# Substitutions in a nanobody against a Marinomonas LysR family transcriptional regulator

Target, LysR family transcriptional regulator (unclassified Marinomonas): MQLDDILKLDIKLLVAFATIMEEGSVSRAAEKLGVTQPALSKSLQRLRELFKDSLFTRQAYGLTPTARASELHDLIQPILSSLSELMSSKYLGFKKPRSPL

Starting nanobody, the first reference: QVQLQESGGGLVQAGGSLRLSCAASGNTFSYRPMGWYRQAPGKEREFVAGITGSGSTDYADSVKGRFTISRDNAKNTVYLQMNSLKPEDTAVYYCAVGTGSPRGGGLTVRYWGQGTQVTVSS

This is the structural model for those sequences.
């Protein structure tokens, strides 16, 4: 395991990536994340630099993921699922309200 | 790996309501996109509703305003509340989990449920 490579990873970037993939739109993803569109566009640029890929292309009817983006989404989903479980009330050290839905 | 089990189907009169459930086992799907699909006799499987990992929803035009998709991450369960049911809603309903966008049936499905029959009588 190469810890130095893992330490370069920013969880916020992974969440941003997955949200853009799933919404199919930077504007919808920004709204969902509670951030501005310029802020999310900066995150997308950082993701492009990290993965050496455009990740999304603009089409007449919205964003289309590249083949690399689709592969990355497959890899990232179980990571985010495990992180979500880690942050559940089952593992936190105090009683926290359950997420609705 | 991931197993999906639908429930809540049955026979209902037109204008009635049903709530379908899709329970996952194995992995959680608290952050995974998913969708509901249906297949009527002699027809191809079609998109009904989708929900992103973060909770955003989308619906086929034919069910918009009548059906609601939701998720309960604590129970690893996703639901389809079906109101104002019509005979043309009669189908086997399948839940699915996958990758990509669940909007407009765009999900690349990794796992399908076994299906649950919904029959709406006139």
């Amino acid at each position: 395991m190469q810890l130095d490579d893992i330490l370069k990873l920013d969880i916020k970037l992974l969440v941003a990536f997955a949200t853009i993939m799933e919404e199919g739109s930077v504007s919808r993803a920004a709204e969902k994340l509670g951030v501005t569109q310029p802020a999310l566009s900066k995150s997308l640029q950082r993701l492009r630099e990290l993965f050496k890929d455009s990740l999304f292309t603009r089409q007449a009817y919205g964003l289309t993921p590249t083949a690399r983006a689709s592969e990355l989404h497959d890899l990232i989903q179980p990571i985010l699922s495990s992180l979500s479980e880690l942050m559940s009330s089952k593992y936190l050290g105090f009683k926290k309200p359950r997420s609705p839905l | 790996q991931v197993q999906l089990q639908e429930s809540g189907g049955g026979l209902v009169q037109a204008g009635g309501s049903l709530r379908l459930s899709c329970a996952a086992s194995g992995n959680t799907f608290s952050y995974r996109p998913m969708g509901w699909y249906r297949q009527a006799p002699g027809k191809e499987r079609e998109f009904v509703a989708g929900i992103t990992g973060s909770g955003s929803t989308d619906y086929a035009d034919s069910v918009k305003g009548r059906f609601t998709i939701s998720r309960d991450n604590a129970k690893n369960t996703v639901y389809l509340q079906m109101n104002s049911l019509k005979p043309e809603d009669t189908a086997v309903y399948y839940c699915a989990v996958g990758t990509g966008s669940p909007r407009g049936g765009g999900l690349t499905v990794r796992y399908w449920g076994q299906g649950t029959q919904v029959t709406v009588s006139s």

Structures and binding outcomes here are all computed, not measured, and may be mistaken. Residues are numbered sequentially along each chain.

## S101L

The first substitution is S to L at position 101, in CDR3 of the nanobody. In the reference, the S101 side chain hydrogen-bonds to the backbone of target E22 and also rests against that residue.

The mutant underperforms the reference in silico, so the starting design stays in place. The model finds no reliable placement for L101. A likely reason is that leucine, being apolar, cannot replace serine's hydrogen bond.

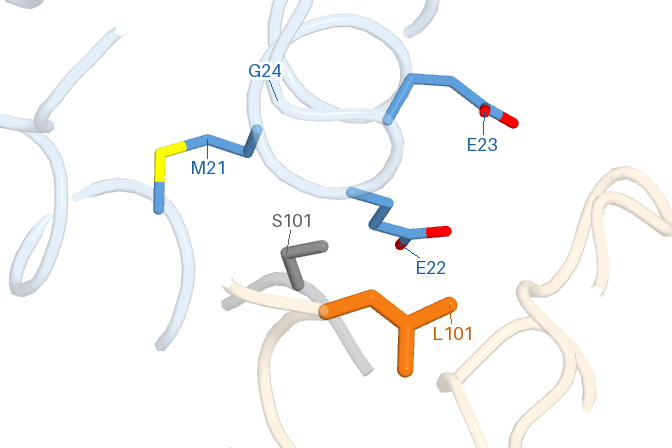
S101L laid onto the reference pose, with the old side chain gray, the new one orange and target residues M21, E22, E23 and G24 blue. The close-ups each come from a single predicted structure, whose polar contacts are dashed; some don't hold up in repeat predictions, and the text doesn't count them.

## G53S

The next mutant carries G to S at position 53, in CDR2. G53 has no side chain to offer, but its backbone hydrogen-bonds to target E22.

By the model, this mutant is more likely to bind, and it becomes the new reference. S53 keeps the backbone hydrogen bond and adds one from its side chain, also to E22. A small polar group beside a charged glutamate probably accounts for the gain, even though neighboring S54 loses its backbone hydrogen bond to target K32.

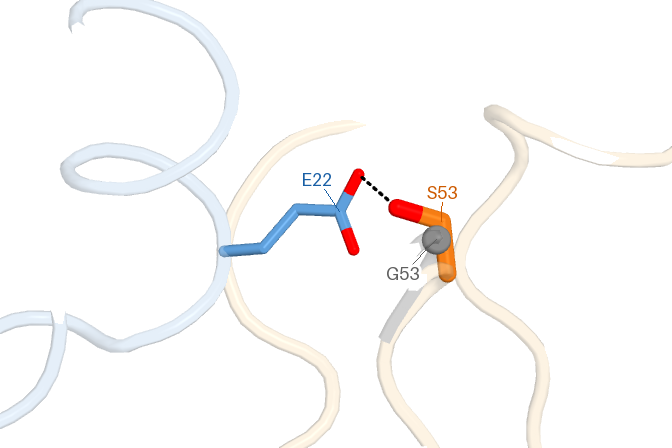
G53S, shown with target residue E22.

## T99S

At position 99, in CDR3, T is replaced by S. T99 packs against H73 and D74 of the target.

The two designs are predicted to bind about equally well, and the reference is kept. S99 still contacts H73 and exchanges its packing on D74 for a hydrogen bond to the same residue. Both side chains are small and carry a hydroxyl, which may be why the change is neutral.

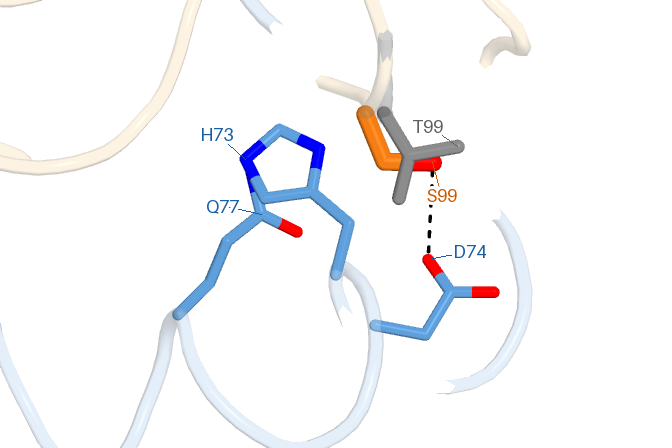
T99S, shown with target residues H73, D74 and Q77.

## S54Y and T99S

This mutant combines S to Y at position 54, in CDR2, with T to S at position 99. S54 sits against target K32, while T99 packs on H73 and D74.

The pair is predicted to stabilize the complex, and both substitutions are carried forward. Y54 reaches T19, E22 and K32 and hydrogen-bonds to E23; S99 keeps only its contact with H73. Elsewhere, binder R32 gains a salt bridge with target D74, while T52 and S56 lose hydrogen bonds to E23. Since T99S alone is neutral in the same reference, the gain probably comes from the larger, aromatic Y54.

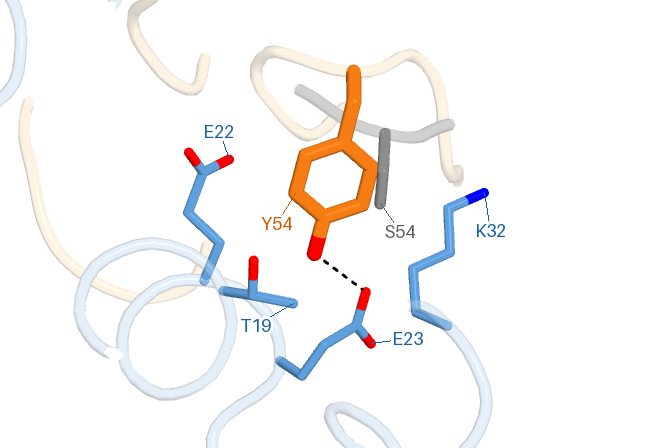
S54Y, shown with target residues T19, E22, E23 and K32.

## S99V

Position 99 now changes from S to V. In the reference, S99 packs on target H73.

A much weaker binder is expected, and the reference stands. V99 has no dependable pose. Valine is close in size to threonine, which is tolerated here, but has no hydroxyl, so lost polarity is a plausible cause.

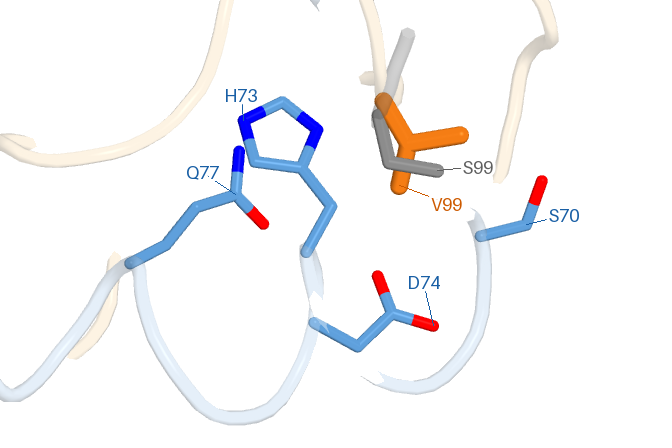
S99V laid onto the reference pose, with target residues S70, H73, D74 and Q77.

## Y31H and P102R

Two loops change together: Y to H at position 31, in CDR1, and P to R at position 102, in CDR3. Y31 packs on target S81, and P102 on target E22.

The double mutant falls far behind the reference in silico and is not adopted. Neither new residue is placed with confidence, and the two effects cannot be separated. One possibility is that a long, charged arginine does not fit where the compact proline sits.

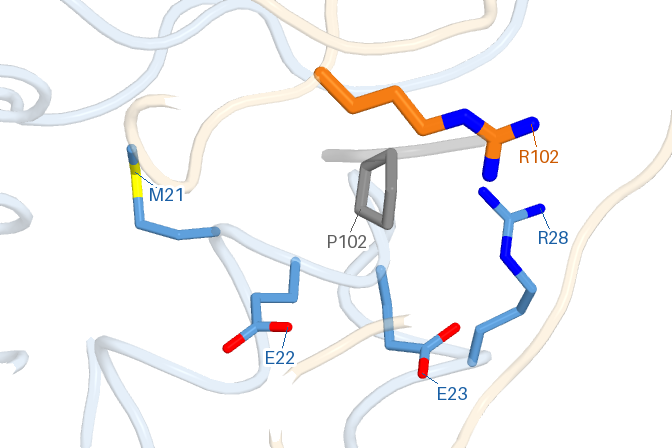
P102R laid onto the reference pose, with target residues M21, E22, E23 and R28.

## S53D and S99G

Here S becomes D at position 53 and S becomes G at position 99. S53 hydrogen-bonds to target E22 through both backbone and side chain; S99 packs on H73.

The model predicts that this combination strongly destabilizes the complex, and the reference is retained. It yields no trustworthy pose for either residue. Placing a negative aspartate beside the negative E22 is a likely problem, but the loss of the S99 side chain could contribute just as well.

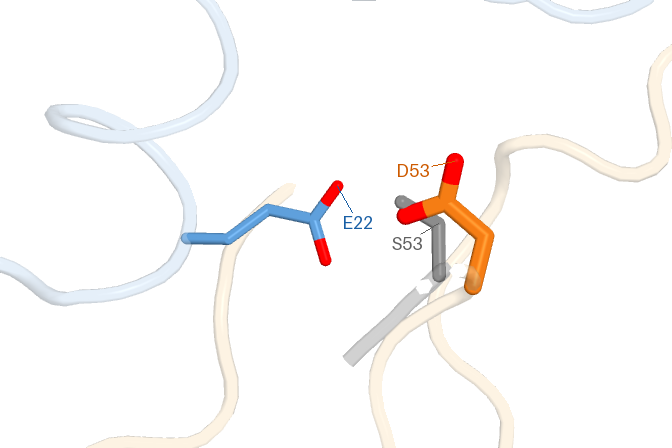
S53D laid onto the reference pose, with target residue E22.

## T52G

T to G at position 52 removes a CDR2 side chain that packs on target E22.

The mutant is much less likely to bind, by the model, so T52 remains. G52 cannot be placed confidently. The simplest inference is that the threonine side chain's contact with E22 is missed.

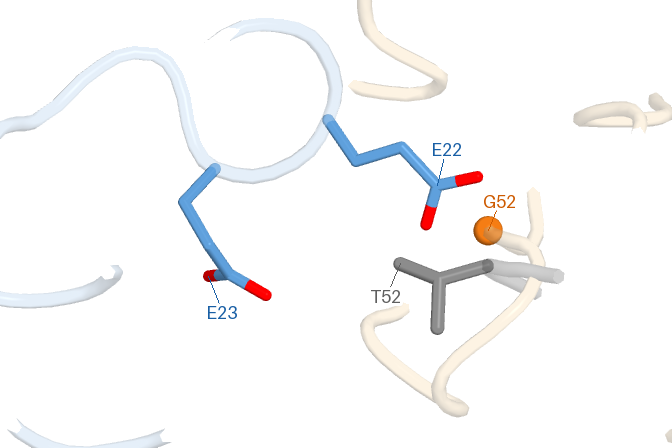
T52G, shown with target residues E22 and E23.

## S99Y

Position 99 is changed again, this time from S to Y. The serine packs on target H73.

Y99 is expected to make a far weaker binder, and the reference does not change. The model settles on no clear pose. Tyrosine retains a hydroxyl but is much larger than serine or threonine, so size is the probable obstacle.

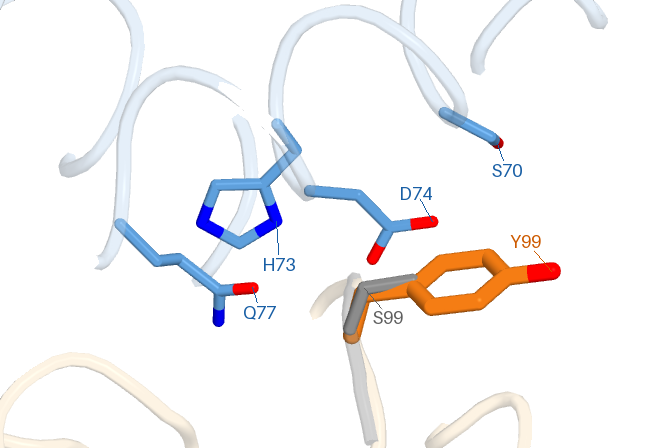
S99Y laid onto the reference pose, with target residues S70, H73, D74 and Q77.

## T108I

T to I at position 108 alters a CDR3 residue with no steady contact to the target.

This mutant outperforms the reference in silico and takes its place. I108 only grazes target P65 and S70. Elsewhere, binder R32 now packs on D74, and S99 exchanges its packing on H73 for a hydrogen bond to it. The apolar side chain may add a little contact at the edge, but such light touches do not fully explain the gain.

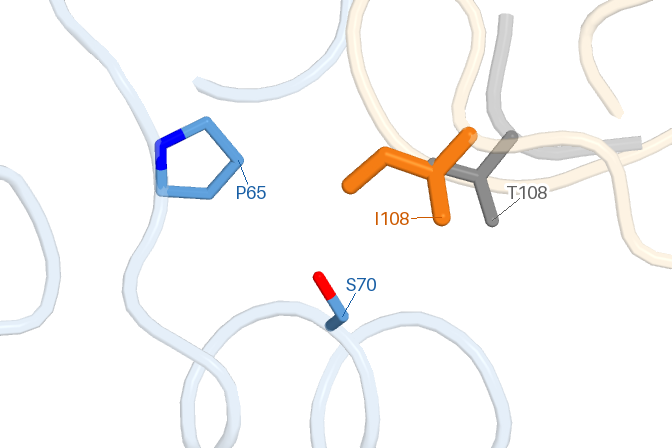
T108I, shown with target residues P65 and S70.

## G100K

In CDR3, G is replaced by K at position 100. The backbone of G100 hydrogen-bonds to target H73.

The substitution is predicted to destabilize the complex severely, and G100 is kept. No firm pose emerges for K100. A long, charged side chain probably has little room where glycine has none.

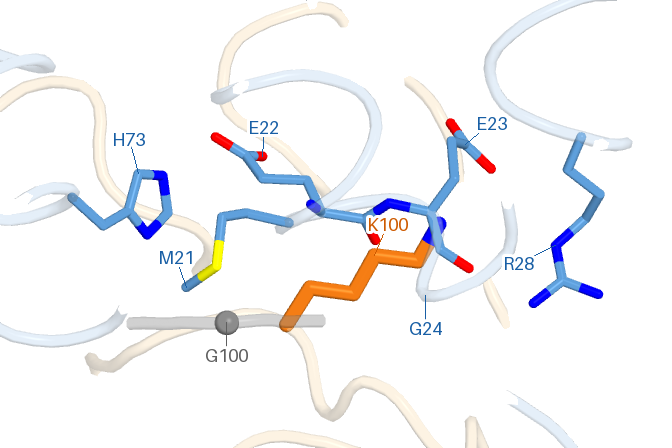
G100K laid onto the reference pose, with target residues M21, E22, E23, G24, R28 and H73.

## T52I and G100S

This mutant joins T to I at position 52 with G to S at position 100. T52 packs on target E22, and G100 makes its backbone hydrogen bond to H73.

In silico, the pair underperforms by a wide margin, leaving the reference as it was. Both new residues lack a confident placement. Isoleucine puts an apolar surface near charged E22, which may be unfavorable, but the share of each substitution is unknown.

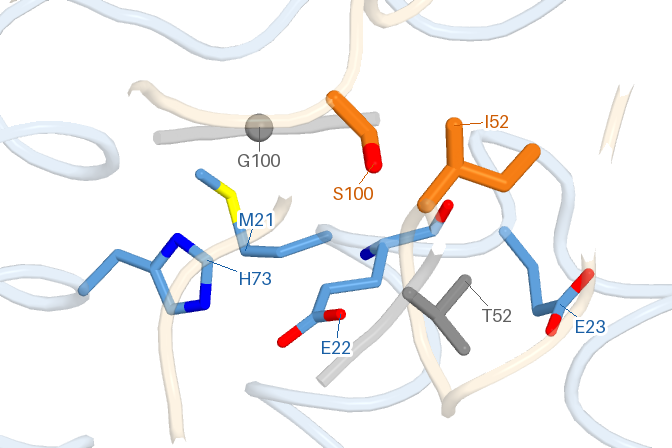
T52I and G100S laid onto the reference pose, with target residues M21, E22, E23 and H73.

## Y31I and Y54S

Both tyrosines are replaced: Y to I at position 31 and Y to S at position 54. Y31 makes a backbone hydrogen bond to target Q77 and packs on L80, S81 and S84. Y54 packs on E22, E23 and K32 and hydrogen-bonds to E23.

The double mutant is expected to be a weaker binder, so both tyrosines stay. I31 retains only slight contact with Q77 and S81, and S54 only slight contact with E22, E23 and K32. S56 gains a hydrogen bond to E23, but R32 loses its packing on D74 and S99 its hydrogen bond to H73. Loss of aromatic surface is a reasonable explanation, though not one that can be assigned to either position.

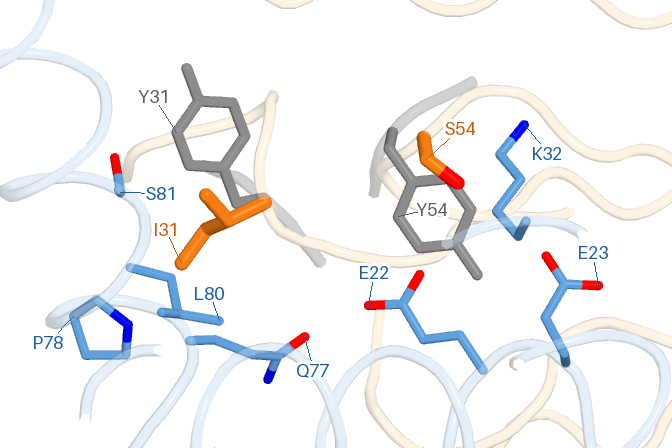
Y31I and Y54S, shown with target residues E22, E23, K32, Q77, P78, L80 and S81.

## S53Y

S to Y at position 53 enlarges the CDR2 residue that hydrogen-bonds to target E22 through both its backbone and its side chain.

By the model, the mutant is far less likely to bind, and S53 is retained. Y53 keeps only the backbone hydrogen bond. Binder N27, S30 and T52 gain contacts with S81, S81 and E23, respectively, while R32, P33 and Y54 lose packing on D74, H73 and E22. The bulky ring probably disturbs its surroundings.

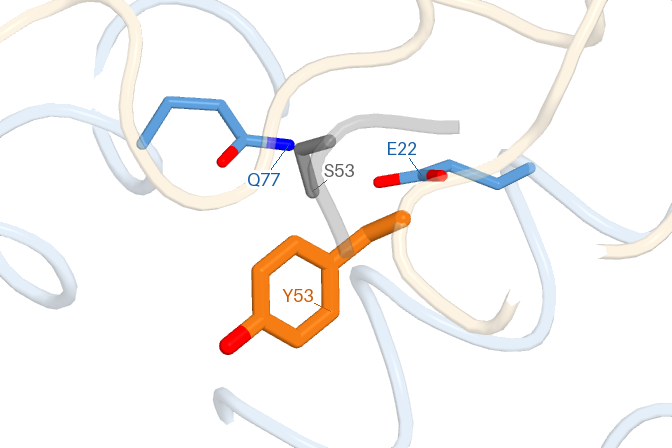
S53Y, shown with target residues E22 and Q77.

## S101Y

Position 101 changes from S to Y. S101 shares a backbone-to-backbone hydrogen bond with target M21, and its side chain hydrogen-bonds to the backbone of E22 and packs on that residue.

A large predicted loss of binding follows, and the reference holds. Y101 has no reliable pose. Tyrosine has a hydroxyl, as serine does, so its much greater size is the likelier difficulty.

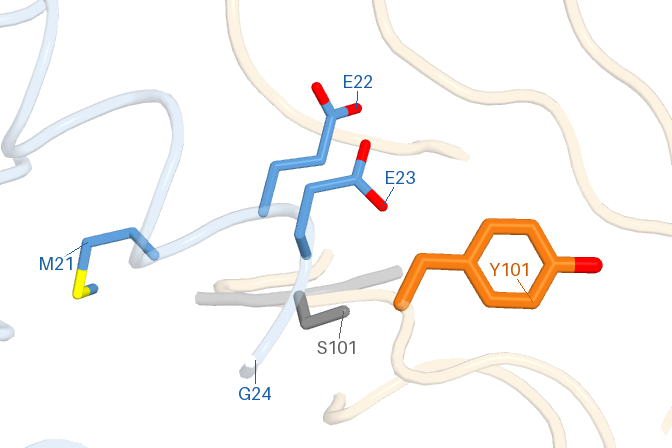
S101Y, shown with target residues M21, E22, E23 and G24.

## P102D

P to D at position 102 replaces a CDR3 proline that packs on target E22.

The model expects a much weaker binder, and P102 stays. D102 is not placed with confidence. Its negative charge would sit near that of E22, a probable source of repulsion.

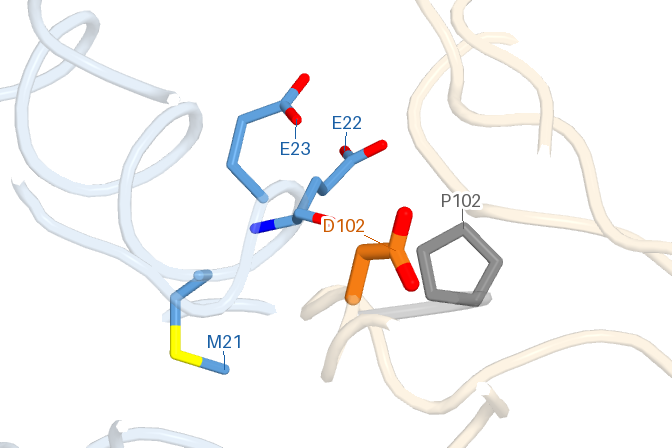
P102D laid onto the reference pose, with target residues M21, E22 and E23.

## R103G

With R to G at position 103, CDR3 loses a side chain that forms a salt bridge with target E23. R103 also packs on E23 and R28, despite the like charge of R28.

The complex is predicted to be strongly destabilized, and the reference is unchanged. G103 has no convincing pose. Glycine cannot replace the salt bridge, which is the most direct explanation.

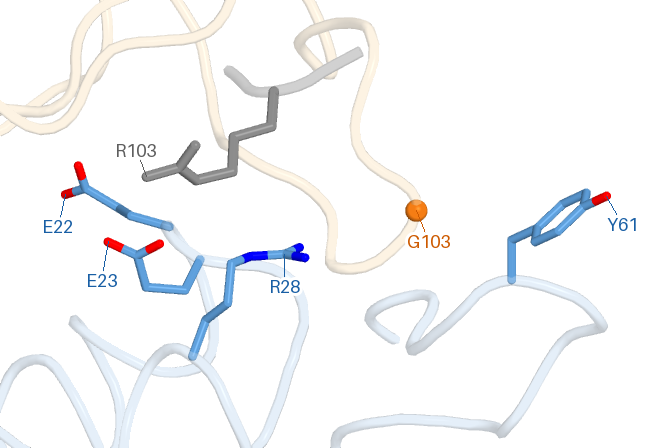
R103G laid onto the reference pose, with target residues E22, E23, R28 and Y61.

## S99A

S to A at position 99 removes the hydroxyl from a residue that hydrogen-bonds to target H73.

The mutant falls far short of the reference in silico and is not carried forward. A99 lacks a dependable pose. Because alanine is small, the missing hydroxyl is a likelier cause than bulk.

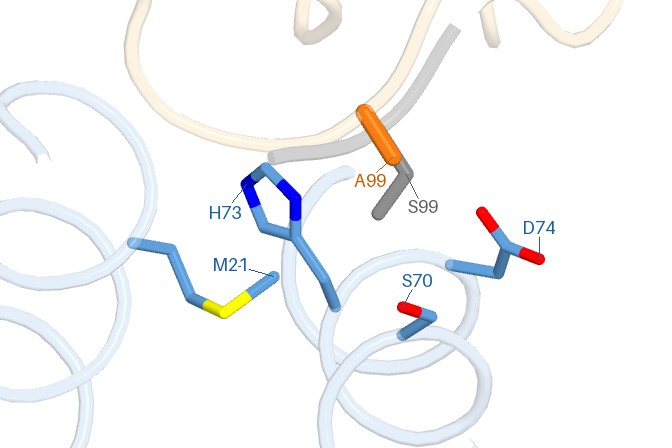
S99A laid onto the reference pose, with target residues M21, S70, H73 and D74.

## The best design

The overall best is the T108I mutant, which carries G53S, S54Y, T99S and T108I. It is expected to be a far stronger binder than the starting nanobody.

Final sequence: QVQLQESGGGLVQAGGSLRLSCAASGNTFSYRPMGWYRQAPGKEREFVAGITSYGSTDYADSVKGRFTISRDNAKNTVYLQMNSLKPEDTAVYYCAVGSGSPRGGGLIVRYWGQGTQVTVSS

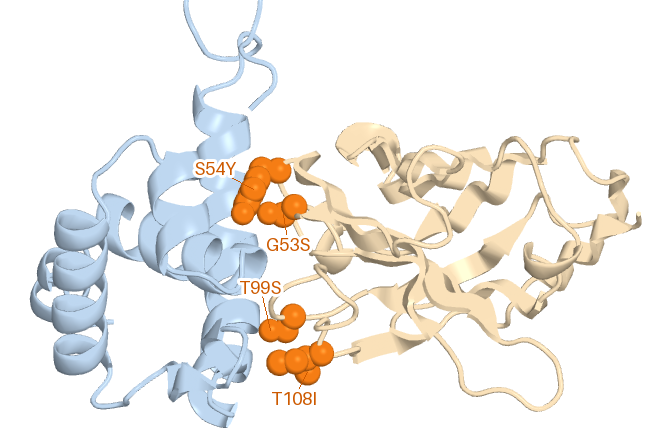
The whole final complex, with the target pale blue, the binder pale orange and the side chains that differ from the start as orange spheres.

## What this target wants from a binder

The predictions favor a mostly polar interface across two helical patches of the target, one around E22, E23, R28 and K32, the other around H73, D74, Q77 and L80.

At the first patch, position 53 favors a small polar serine; tyrosine is predicted to be harmful, and aspartate fares badly in a double mutant. Position 54 favors tyrosine, which spans E22, E23 and K32. Threonine at 52 is best kept, as is arginine at 103, whose positive charge answers E23. Position 101 favors serine over leucine or tyrosine, and position 102 favors proline over aspartate.

At the second patch, position 99 needs a small side chain with a hydroxyl: serine and threonine are nearly equivalent, while valine, alanine and tyrosine all fail in the model. Glycine suits position 100, where lysine is strongly disfavored. R32 and R110 pair with D74 and seem worth keeping, though neither is varied. Y31 offers aromatic contact near L80, but its replacements are tried only alongside other changes, so its own importance remains uncertain. At the edge, isoleucine at 108 is favored for reasons the contacts only partly show.

The main things to avoid are bulk at positions 53, 99, 100 and 101, negative charge facing E22, and the loss of hydroxyls or charges that already have a partner on the target.